A leucine held in a loop between another leucine and a proline is the most distinctive residue of this site: an oily side chain on a surface that also carries several arginines. The target is a DUF4351 domain-containing protein from the Telluria group, and the sequence shown may be just one domain of it. The binder is an antibody Fv, made of a VH and a VL.

Target: MEKGLEKGLQQGRKEGAAALLERQLSRRFGPLLPTVRTRLAEASAEQVAAWSDALPESQSLQQVFG

Starting design: VH: QVQLQESGPGLVKPSETLSLTCTVSGGSVSSEFYLWGWIRQPPGKGLEWIGSIEAGGYTYYNPSLKSRVTISVDTSKNQFSLKMNSMTAADTAVYYCARFNAYQLRGSSSPSEEDQTYWGQGTLVTVSS VL: QSALTQPPSVSGAPGQRVAISCTGSSANIGGGYGVHWYQQLPRTAPKLLIYGSSNRPSGVPDRFSGSQSGTSASLVITGLQPEDEADYFCQSFDYKKMQVVFGTGTKVTVL

In silico complex, binder last:
């Protein structure tokens, strides 16, 4: 069913964006605690995008997630 | 401003369990950027980290104490707690609770109150019959 | 490694400069987390003096300064005052093991 495939592709894109953001945060701020990793894994696509947009101008994890 | 206060008994009998609670005000134990820790200091000696807990309930322990220590968090009361089994006279110490920022990078972060550590006043625990 | 190495004691006359070293390893100080320094007066809780290797909290005099290089850190007290007589502890973090690591402590004596 094409609807199930498209939903799977959208979920995969969100998971890929979250995984990339996790790597970027880890390289910049050090190893992430499990609570933060869970927050990234459970976030919506909109939330991941917002945090990704905030990262270049942020100087701390608190500012990214602000 | 964040404040921490220890509470619990000041006297524990040998072989029994110490139970201490740290009450947090001016901040939240649910914040995911901090480690909430217990530290002790035997009279006249240095500081020993016992363990820490983060908001999701994950714990980290000093390997030398791990077998008899449990740290927990109660978000509804904004508290975290220490239990230490099998107490002996060697465990007589001042016990502190503290908040540590888990993400403080050397010289690269913008300084802020969020980067500072905060300590309770400490509570003396004596292990004696 | 469960402790950072500090000299057991240092001393100076009022107005002089003293320095306290804090020696760790690549697992802690060398791993990128900042070094904190605490002053502990007798029978009191440790007071944060320096955080993130070189930052002073509000209310800490500018005669206290901190620095870090490689796997070591240093606390410098200039213009030494009688009230600076206390124990001083450094603190770092082993981010691989998620462990807080304290220094062995240094007693500062004002002559």
């Amino acid at each position: 069913m094409e609807k199930g495939l498209e939903k799977g592709l959208q979920q995969g894109r969100k998971e890929g964006a979250a995984a990339l953001l996790e790597r970027q945060l880890s390289r910049r701020f050090g190893p992430l605690l499990p609570t933060v990793r869970t927050r990234l894994a459970e976030a919506s696509a909109e939330q991941v995008a917002a945090w990704s947009d905030a990262l270049p101008e942020s100087q701390s994890l608190q500012q990214v997630f602000g | 401003q964040v404040q921490l206060q220890e509470s619990g008994p000041g006297l524990v009998k040998p072989s029994e369990t110490l139970s201490l609670t740290c009450t947090v005000s001016g901040g939240s134990v649910s914040s995911e950027f901090y480690l909430w820790g217990w530290i002790r200091q035997p009279p006249g000696k240095g500081l020993e980290w016992i363990g820490s807990i983060e908001a999701g309930g994950y714990t980290y322990y000093n390997p030398s104490l791990k077998s008899r220590v449990t740290i927990s968090v109660d978000t509804s009361k904004n508290q975290f707690s220490l239990k230490m089994n099998s107490m002996t006279a060697a465990d007589t110490a001042v016990y502190y609770c503290a908040r540590f920022n888990a993400y403080q990078l050397r010289g690269s972060s913008s300084p802020s109150e969020e980067d500072q550590t905060y300590w309770g006043q400490g509570t003396l625990v004596t292990v004696s019959s | 490694q469960s402790a950072l190495t500090q000299p057991p004691s240092v001393s100076g006359a009022p107005g002089q400069r003293v320095a306290i070293s804090c020696t760790g390893s690549s697992a802690n100080i060398g791993g990128g987390y900042g070094v904190h320094w605490y002053q502990q007066l007798p029978r009191t809780a440790p007071k944060l003096l320096i955080y993130g290797s070189s930052n002073r909290p509000s209310g800490v005099p500018d005669r206290f300064s901190g620095s870090q290089s490689g796997t070591s850190a240093s606390l410098v007290i200039t213009g030494l005052q009688p009230e600076d007589e206390a124990d001083y502890f450094c603190q770092s973090f082993d981010y691989k093991k998620m462990q807080v690591v304290f220094g062995t402590g240094t007693k500062v004596t004002v002559l």

Residues are numbered sequentially along each chain. The leucine is the target's L33, in the loop G30 to L33. Beside it lie F29, the stretch P34, T35 and V36, the basic R28 and R39, and a second patch with L61, Q62 and F65. In the starting design, VH Y103 and VL M98 pack on L33, while VH E32 forms a salt bridge with R39. Everything here, from the structures to the verdicts on binding, is computed; nothing has been measured.

How's binding affected by VH Y58→N together with VL Y95→H? It isn't, really: predicted binding stays about the same. In CDR-H2, Y58 packs on the target's P34, whereas N58 only grazes P34 and T35. In CDR-L3, H95 still packs on P31, as Y95 does. Elsewhere, VH Q104 gains a backbone-to-backbone H-bond with F29, while E54 loses its packing on L33 and G56 its backbone H-bond to T35. These gains and losses may roughly cancel. The starting design remains the working design.

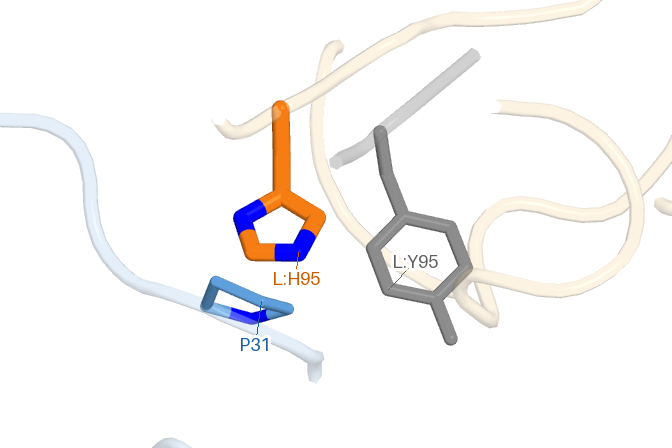
Close-up of VL Y95→H beside the target's P31, with the old side chain in gray, the new one in orange and the target in blue. These views use one predicted model apiece and draw its polar contacts as dashes; a bond that most other predictions lack is treated as absent in the text.

Describe the change in predicted affinity resulting from VH Y58→F and VH L105→M. Predicted affinity holds steady. F58 packs on P34 just as Y58 does. In CDR-H3, L105 packs on F29, and M105 reaches R28 as well. Both mutations keep a sizeable, largely oily side chain, which probably explains why so little changes. The working design stays as it was.

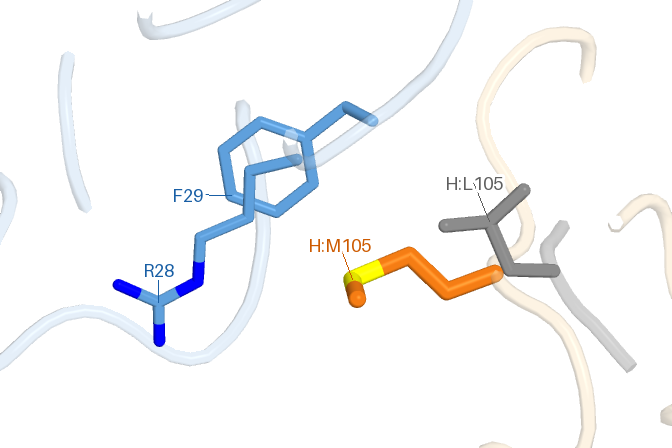
Close-up of VH L105→M with the target's R28 and F29.

Does the pair VH F100→L and VH A102→L favour binding or disfavour it? Favours it, with a plain predicted improvement. Both residues are in CDR-H3. Position 100 has no steady contact with the target before or after. Position 102 packs on L33 both times, but leucine brings a larger oily surface to that oily residue, a likely help. Nearby, F33 now packs on V36, and E54 and Y58 pack on T35. The two mutations arrive together, so neither can claim the gain alone. This mutant becomes the working design.

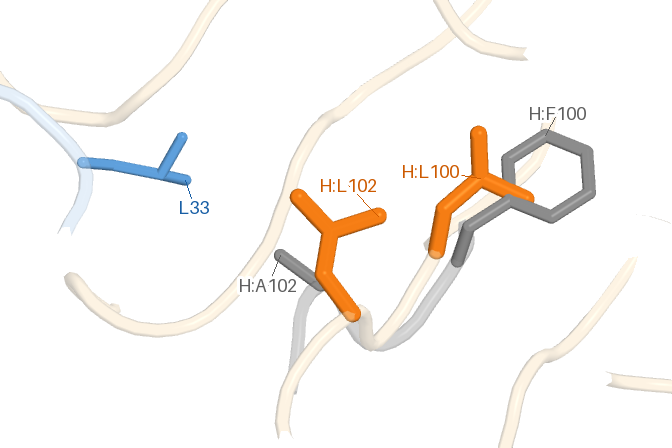
Close-up of VH A102→L and VH F100→L with the target's L33.

Would VH E32→D be a step backward for this binder? No, more like standing still: the prediction is about level. In CDR-H1, E32 both packs on the target's R39 and forms a salt bridge with it. D32 keeps the salt bridge and loses the packing, as might be expected of a shorter side chain with the same charge. The working design is unchanged.

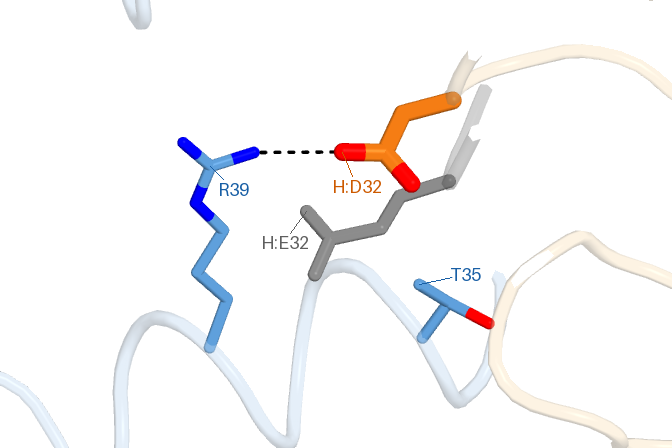
Close-up of VH E32→D with the target's T35 and R39.

Taken together, do VH Y60→M and VH Y103→W reduce the binder's affinity for the target? Yes, they are predicted to reduce it, plainly. In the working design, Y60 of CDR-H2 only brushes L33 and P34. Y103 of CDR-H3 does far more, packing on F29, L32 and L61 and making an H-bond to the backbone of L33. The mutant isn't placed confidently, so its contacts can't be read. Tryptophan's greater bulk may fit poorly at 103, though the M60 mutation could share the blame. The mutant is dropped.

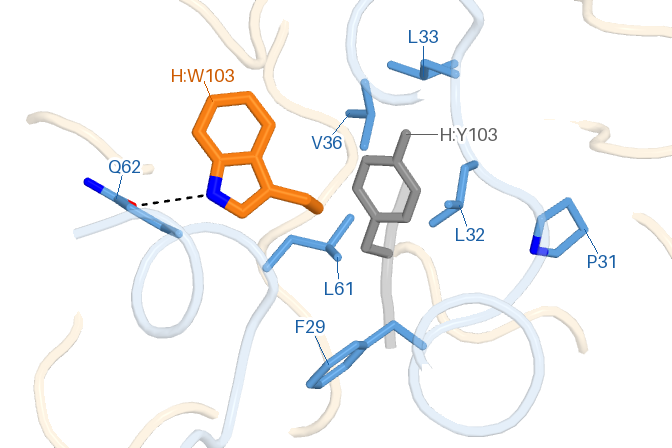
Close-up of VH Y103→W with the target's F29, P31, L32, L33, V36, L61 and Q62.

How's binding affected by VH Y103→V plus VH S109→T? Negatively, and by a large predicted margin. S109, also in CDR-H3, has no steady contact to lose, while Y103 holds the packing and H-bond just described. Valine has neither an aromatic ring nor a hydroxyl, so it can't replace both roles. That is the likelier source of the loss, but the model again gives no reliable placement, and the mutations aren't separated. The working design stands.

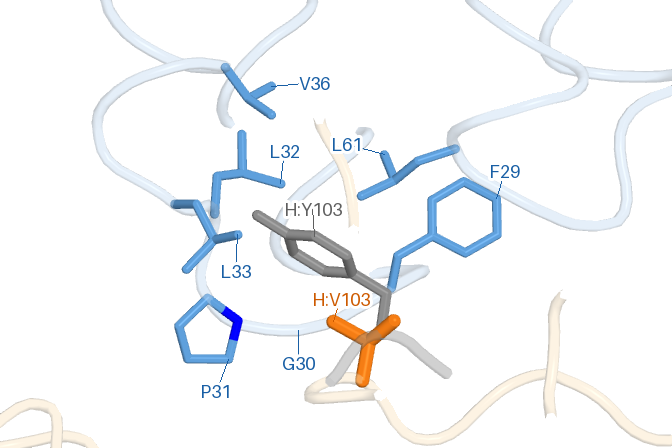
Close-up of VH Y103→V with the target's F29, G30, P31, L32, L33, V36 and L61.

Describe the change in predicted affinity resulting from VH R106→D. Predicted affinity holds steady. In CDR-H3, R106 packs on the target's R28, putting two positive charges close together. D106 reverses the binder's charge and forms a salt bridge with R28, and it adds packing on Q59 and a backbone-to-backbone H-bond with it. Meanwhile E54 stops packing on L33 and T35, and Y58 on T35. Those losses may offset the better charge match. The mutation isn't carried forward.

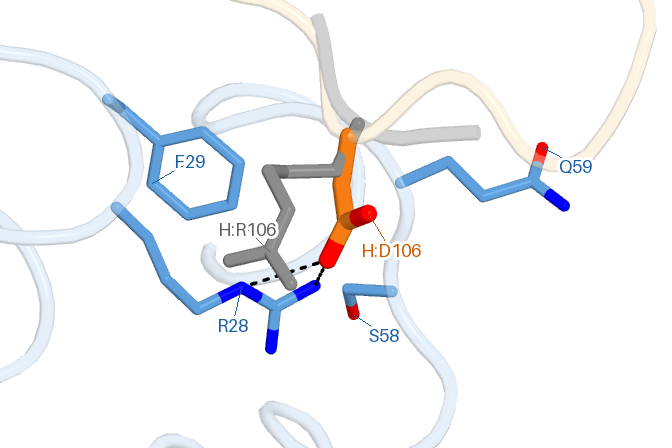
Close-up of VH R106→D with the target's R28, F29, S58 and Q59.

Does combining VH F33→K with VH E54→Q favour binding or disfavour it? Disfavours it, and the predicted drop is large. F33, in CDR-H1, packs on V36, L61, Q62 and F65. E54, in CDR-H2, packs on L33 and T35 and H-bonds to T35. The mutant has no dependable pose, so the new contacts are unknown. A charged lysine is a poor match for a mostly oily patch, which may matter most here, though E54→Q can't be cleared. The working design is kept.

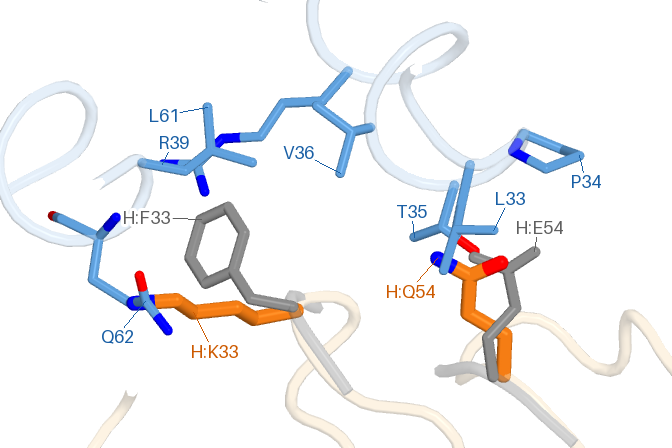
Close-up of VH F33→K and VH E54→Q, laid onto the earlier design's pose, with the target's L33, P34, T35, V36, R39, L61 and Q62.

Would VH S31→A with VL G31→V be a step backward for this binder? No, a step forward, with binding predicted to be plainly better. VH position 31, in CDR-H1, has no steady contact in either version. VL position 31, in CDR-L1, goes from grazing the target's P31 to packing on it, as suits an oily side chain replacing a bare glycine. VL Y95 also gains packing on L33 and H-bonds to R37 and the backbone of L32, while VH E54 loses its packing on L33. The valine looks the likelier contributor, but the pair isn't split. This is the new working design.

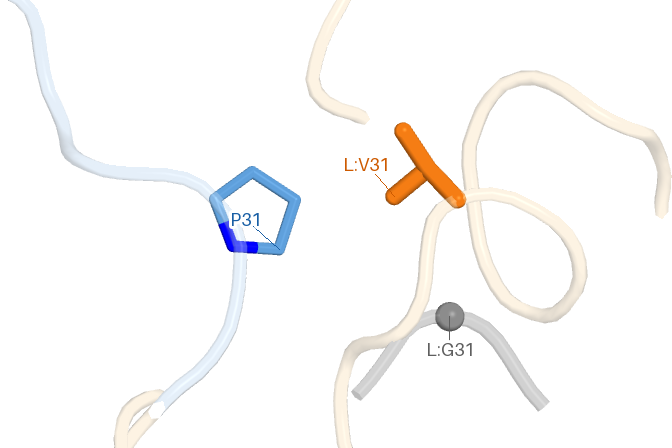
Close-up of VL G31→V with the target's P31.

Do VH E32→D and VH Y60→F, made together, reduce the binder's affinity for the target? Yes, a plain reduction is predicted. D32 keeps the salt bridge with R39, and F60 turns a light touch on L33, P34 and T35 into packing on L33. VH Y103 also gains packing on V36. Against that, E54 stops packing on T35, and VL Y95 loses its H-bond to the backbone of L32. E32→D alone was neutral in an earlier background, so F60 is under more suspicion, but the contacts don't settle it. The working design holds its place.

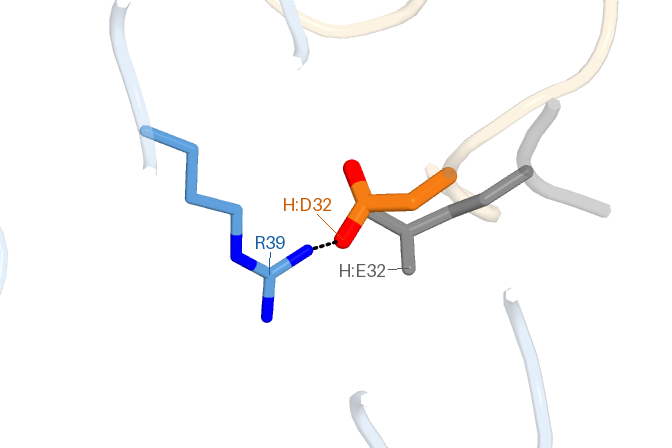
Close-up of VH E32→D with the target's R39.

How's binding affected by VL Y95→D? Positively: a plain improvement is predicted. Yet Y95 packs on P31, L32 and L33 and H-bonds to R37 and the backbone of L32, whereas D95 has no steady contact at all. VH Y103 also loses its packing on F29, and VL Y33 its H-bond to the backbone of P31. The contacts don't explain this gain, although it does belong to a single mutation. D95 enters the working design.

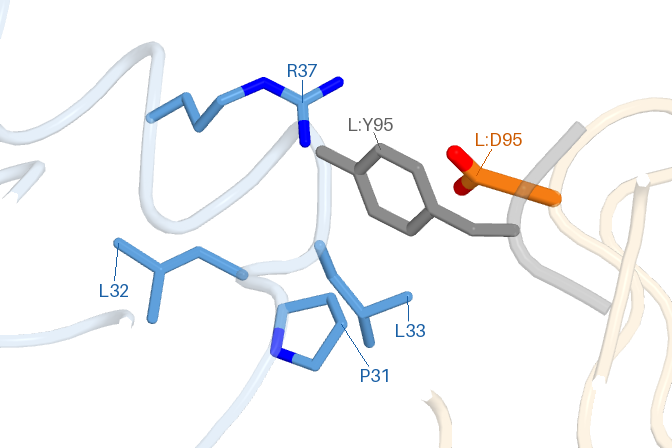
Close-up of VL Y95→D with the target's P31, L32, L33 and R37.

Describe the change in predicted affinity resulting from VH R106→Q and VH E114→S. Predicted affinity falls, plainly. Q106 keeps the backbone-to-backbone H-bond with R28 and the packing on it, and adds packing on F29. E114, at the far end of CDR-H3, H-bonds to S60, while S114 only skims Q59, S60 and Q62. Serine's shorter side chain may cost that H-bond, which makes position 114 the likelier culprit without proving it. The working design is retained.

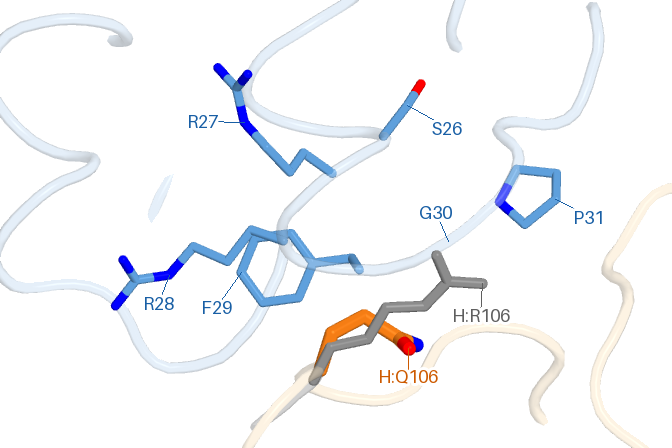
Close-up of VH R106→Q with the target's S26, R27, R28, F29, G30 and P31.

Does VL F93→L favour binding or disfavour it? Disfavours it, and strongly, according to the prediction. This CDR-L3 residue packs on L33 as either phenylalanine or leucine. What leucine lacks is the aromatic ring, which may be what L33 needs here. VH Q104 also loses its backbone-to-backbone H-bond with F29. Since the mutation is made alone, the loss is its own. F93 stays.

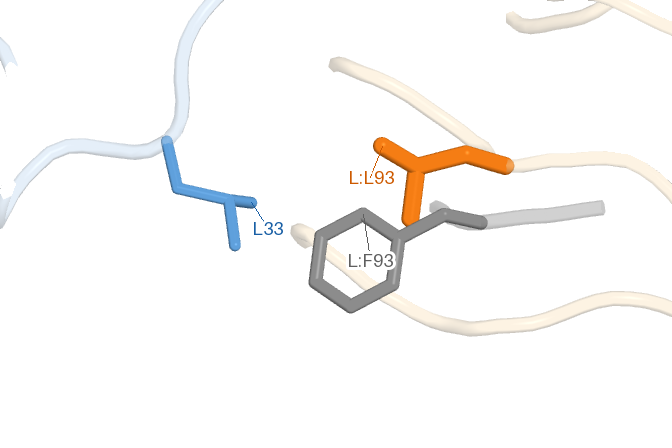
Close-up of VL F93→L with the target's L33.

Would VH Y103→H be a step backward for this binder? Yes, predicted binding worsens by a large margin. H103 still packs on L32 and L61, but its H-bond goes to the backbone of P31 instead of L33. Histidine's ring is smaller and more polar than tyrosine's, so it may suit these leucines less well. No other mutation is present to confuse the result. Y103 remains in the working design.

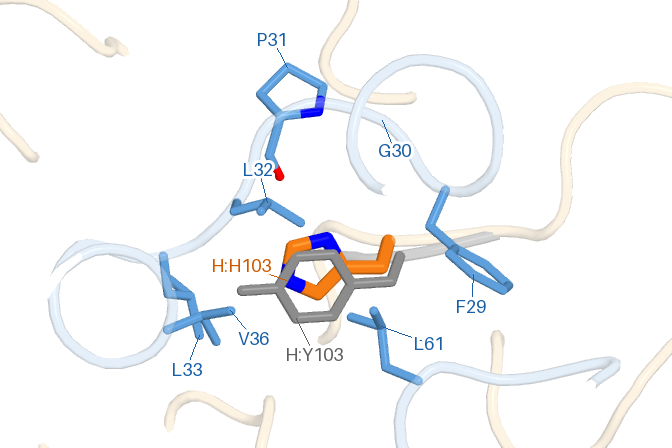
Close-up of VH Y103→H with the target's F29, G30, P31, L32, L33, V36 and L61.

Do VH F33→W and VH L105→D together reduce the binder's affinity for the target? Yes, they reduce it sharply in the prediction. On paper the contacts improve: W33 keeps all of F33's partners and adds R39, while D105 still packs on R28, F29 and Q59 and gains a salt bridge with R28. Y103 packs on F29 and E114 H-bonds to Q63 as well. So the contacts don't account for the loss, and it can't be assigned to either mutation. The working design is untouched.

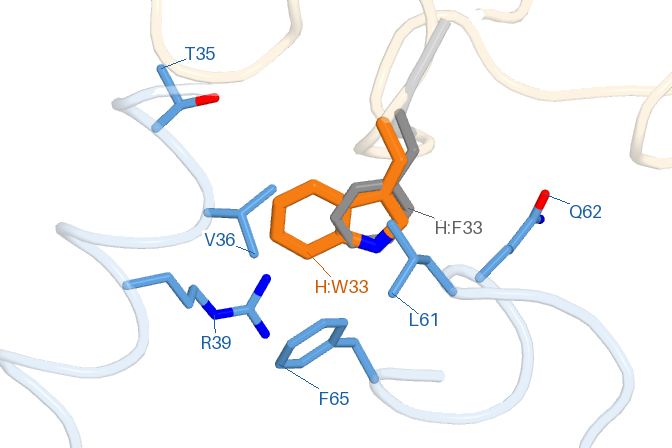
Close-up of VH F33→W with the target's T35, V36, R39, L61, Q62 and F65.

How's binding affected by VH Y58→K alongside VL Y33→L? Negatively, with a large predicted loss. Y58 packs on T35, but K58 makes no steady contact. In CDR-L1, L33 packs on the target's P31 as Y33 does. VH E54 loses both its packing on T35 and its H-bond to it, and Q104 its backbone-to-backbone H-bond with F29. New packing by Y103 on L33, and by E114 on S60 and Q62, doesn't make up for this. Lysine's charge may fit poorly at 58, but both mutations remain suspects. The working design continues.

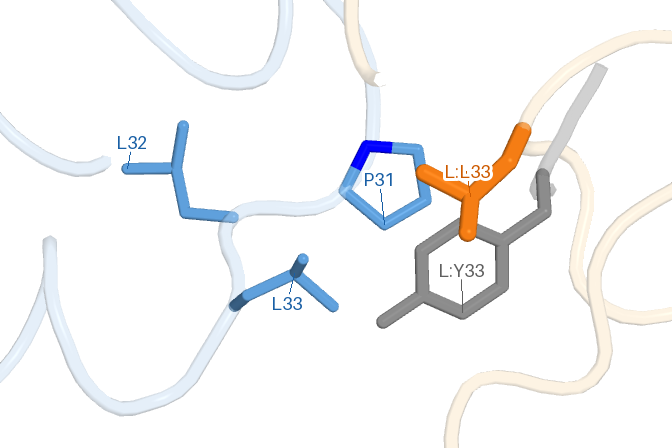
Close-up of VL Y33→L with the target's P31, L32 and L33.

Describe the change in predicted affinity resulting from VH Y58→L and VH L102→V. Predicted affinity falls, and by a lot. Yet L58 still packs on T35, V102 still packs on L33, and Y103 even gains packing on L33. The contact pattern gives no clear reason. Valine is smaller than leucine and may fill the space by L33 less well, but L58 could be just as responsible. The working design is left as it was.

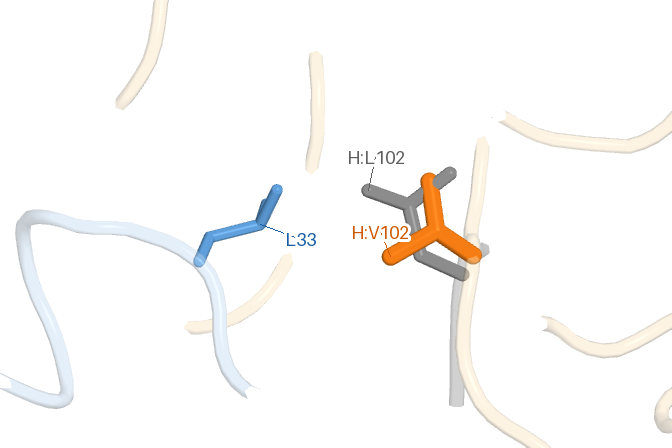
Close-up of VH L102→V with the target's L33.

The best design overall is therefore the one carrying VH S31→A, F100→L and A102→L with VL G31→V and Y95→D. It is predicted to bind far better than the starting design, and its modelled interface is moderately confident.

Final design: VH: QVQLQESGPGLVKPSETLSLTCTVSGGSVSAEFYLWGWIRQPPGKGLEWIGSIEAGGYTYYNPSLKSRVTISVDTSKNQFSLKMNSMTAADTAVYYCARLNLYQLRGSSSPSEEDQTYWGQGTLVTVSS VL: QSALTQPPSVSGAPGQRVAISCTGSSANIGVGYGVHWYQQLPRTAPKLLIYGSSNRPSGVPDRFSGSQSGTSASLVITGLQPEDEADYFCQSFDDKKMQVVFGTGTKVTVL

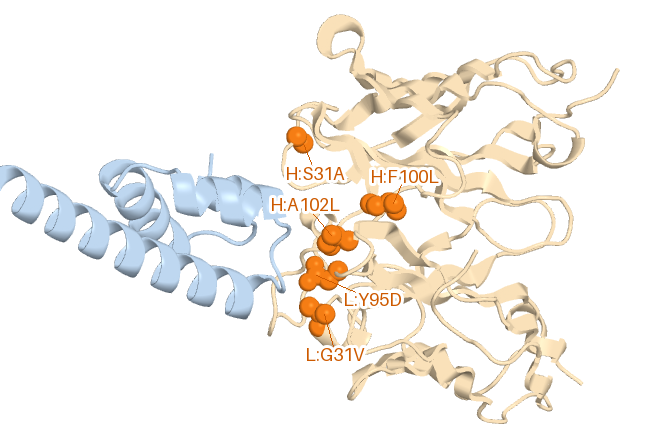
The whole final complex, with the target in pale blue, the binder in pale orange and the side chains that differ from the start as orange spheres.

What does this target want from a binder? The predictions favor an oily, partly aromatic centre around L33. VH Y103 is the clearest case: tryptophan, valine and histidine all do worse there, and histidine does so alone. VL F93 also seems to need its aromatic ring. Leucine at VH 102 and valine at VL 31 look helpful, though each arrived with a partner. VH F33 is best kept, since lysine and tryptophan both appear in much weaker mutants, though never alone.

Around that centre, acidic and polar groups have their place. VH E32 faces R39, where aspartate is tolerated on its own. VH E54 is worth keeping by T35 and E114 by S60, with less certainty. VH 106 accepts a reversed charge, so it offers some freedom. At VH 58, asparagine and phenylalanine are tolerated in the starting design, but lysine and leucine appear in much poorer pairs later on. At VL 95, aspartate is favored despite touching nothing steadily, a reminder that more contacts needn't mean stronger predicted binding.

The things to avoid are replacing Y103 or F93, placing a lysine against the oily patch, and trimming the side chains that meet L33.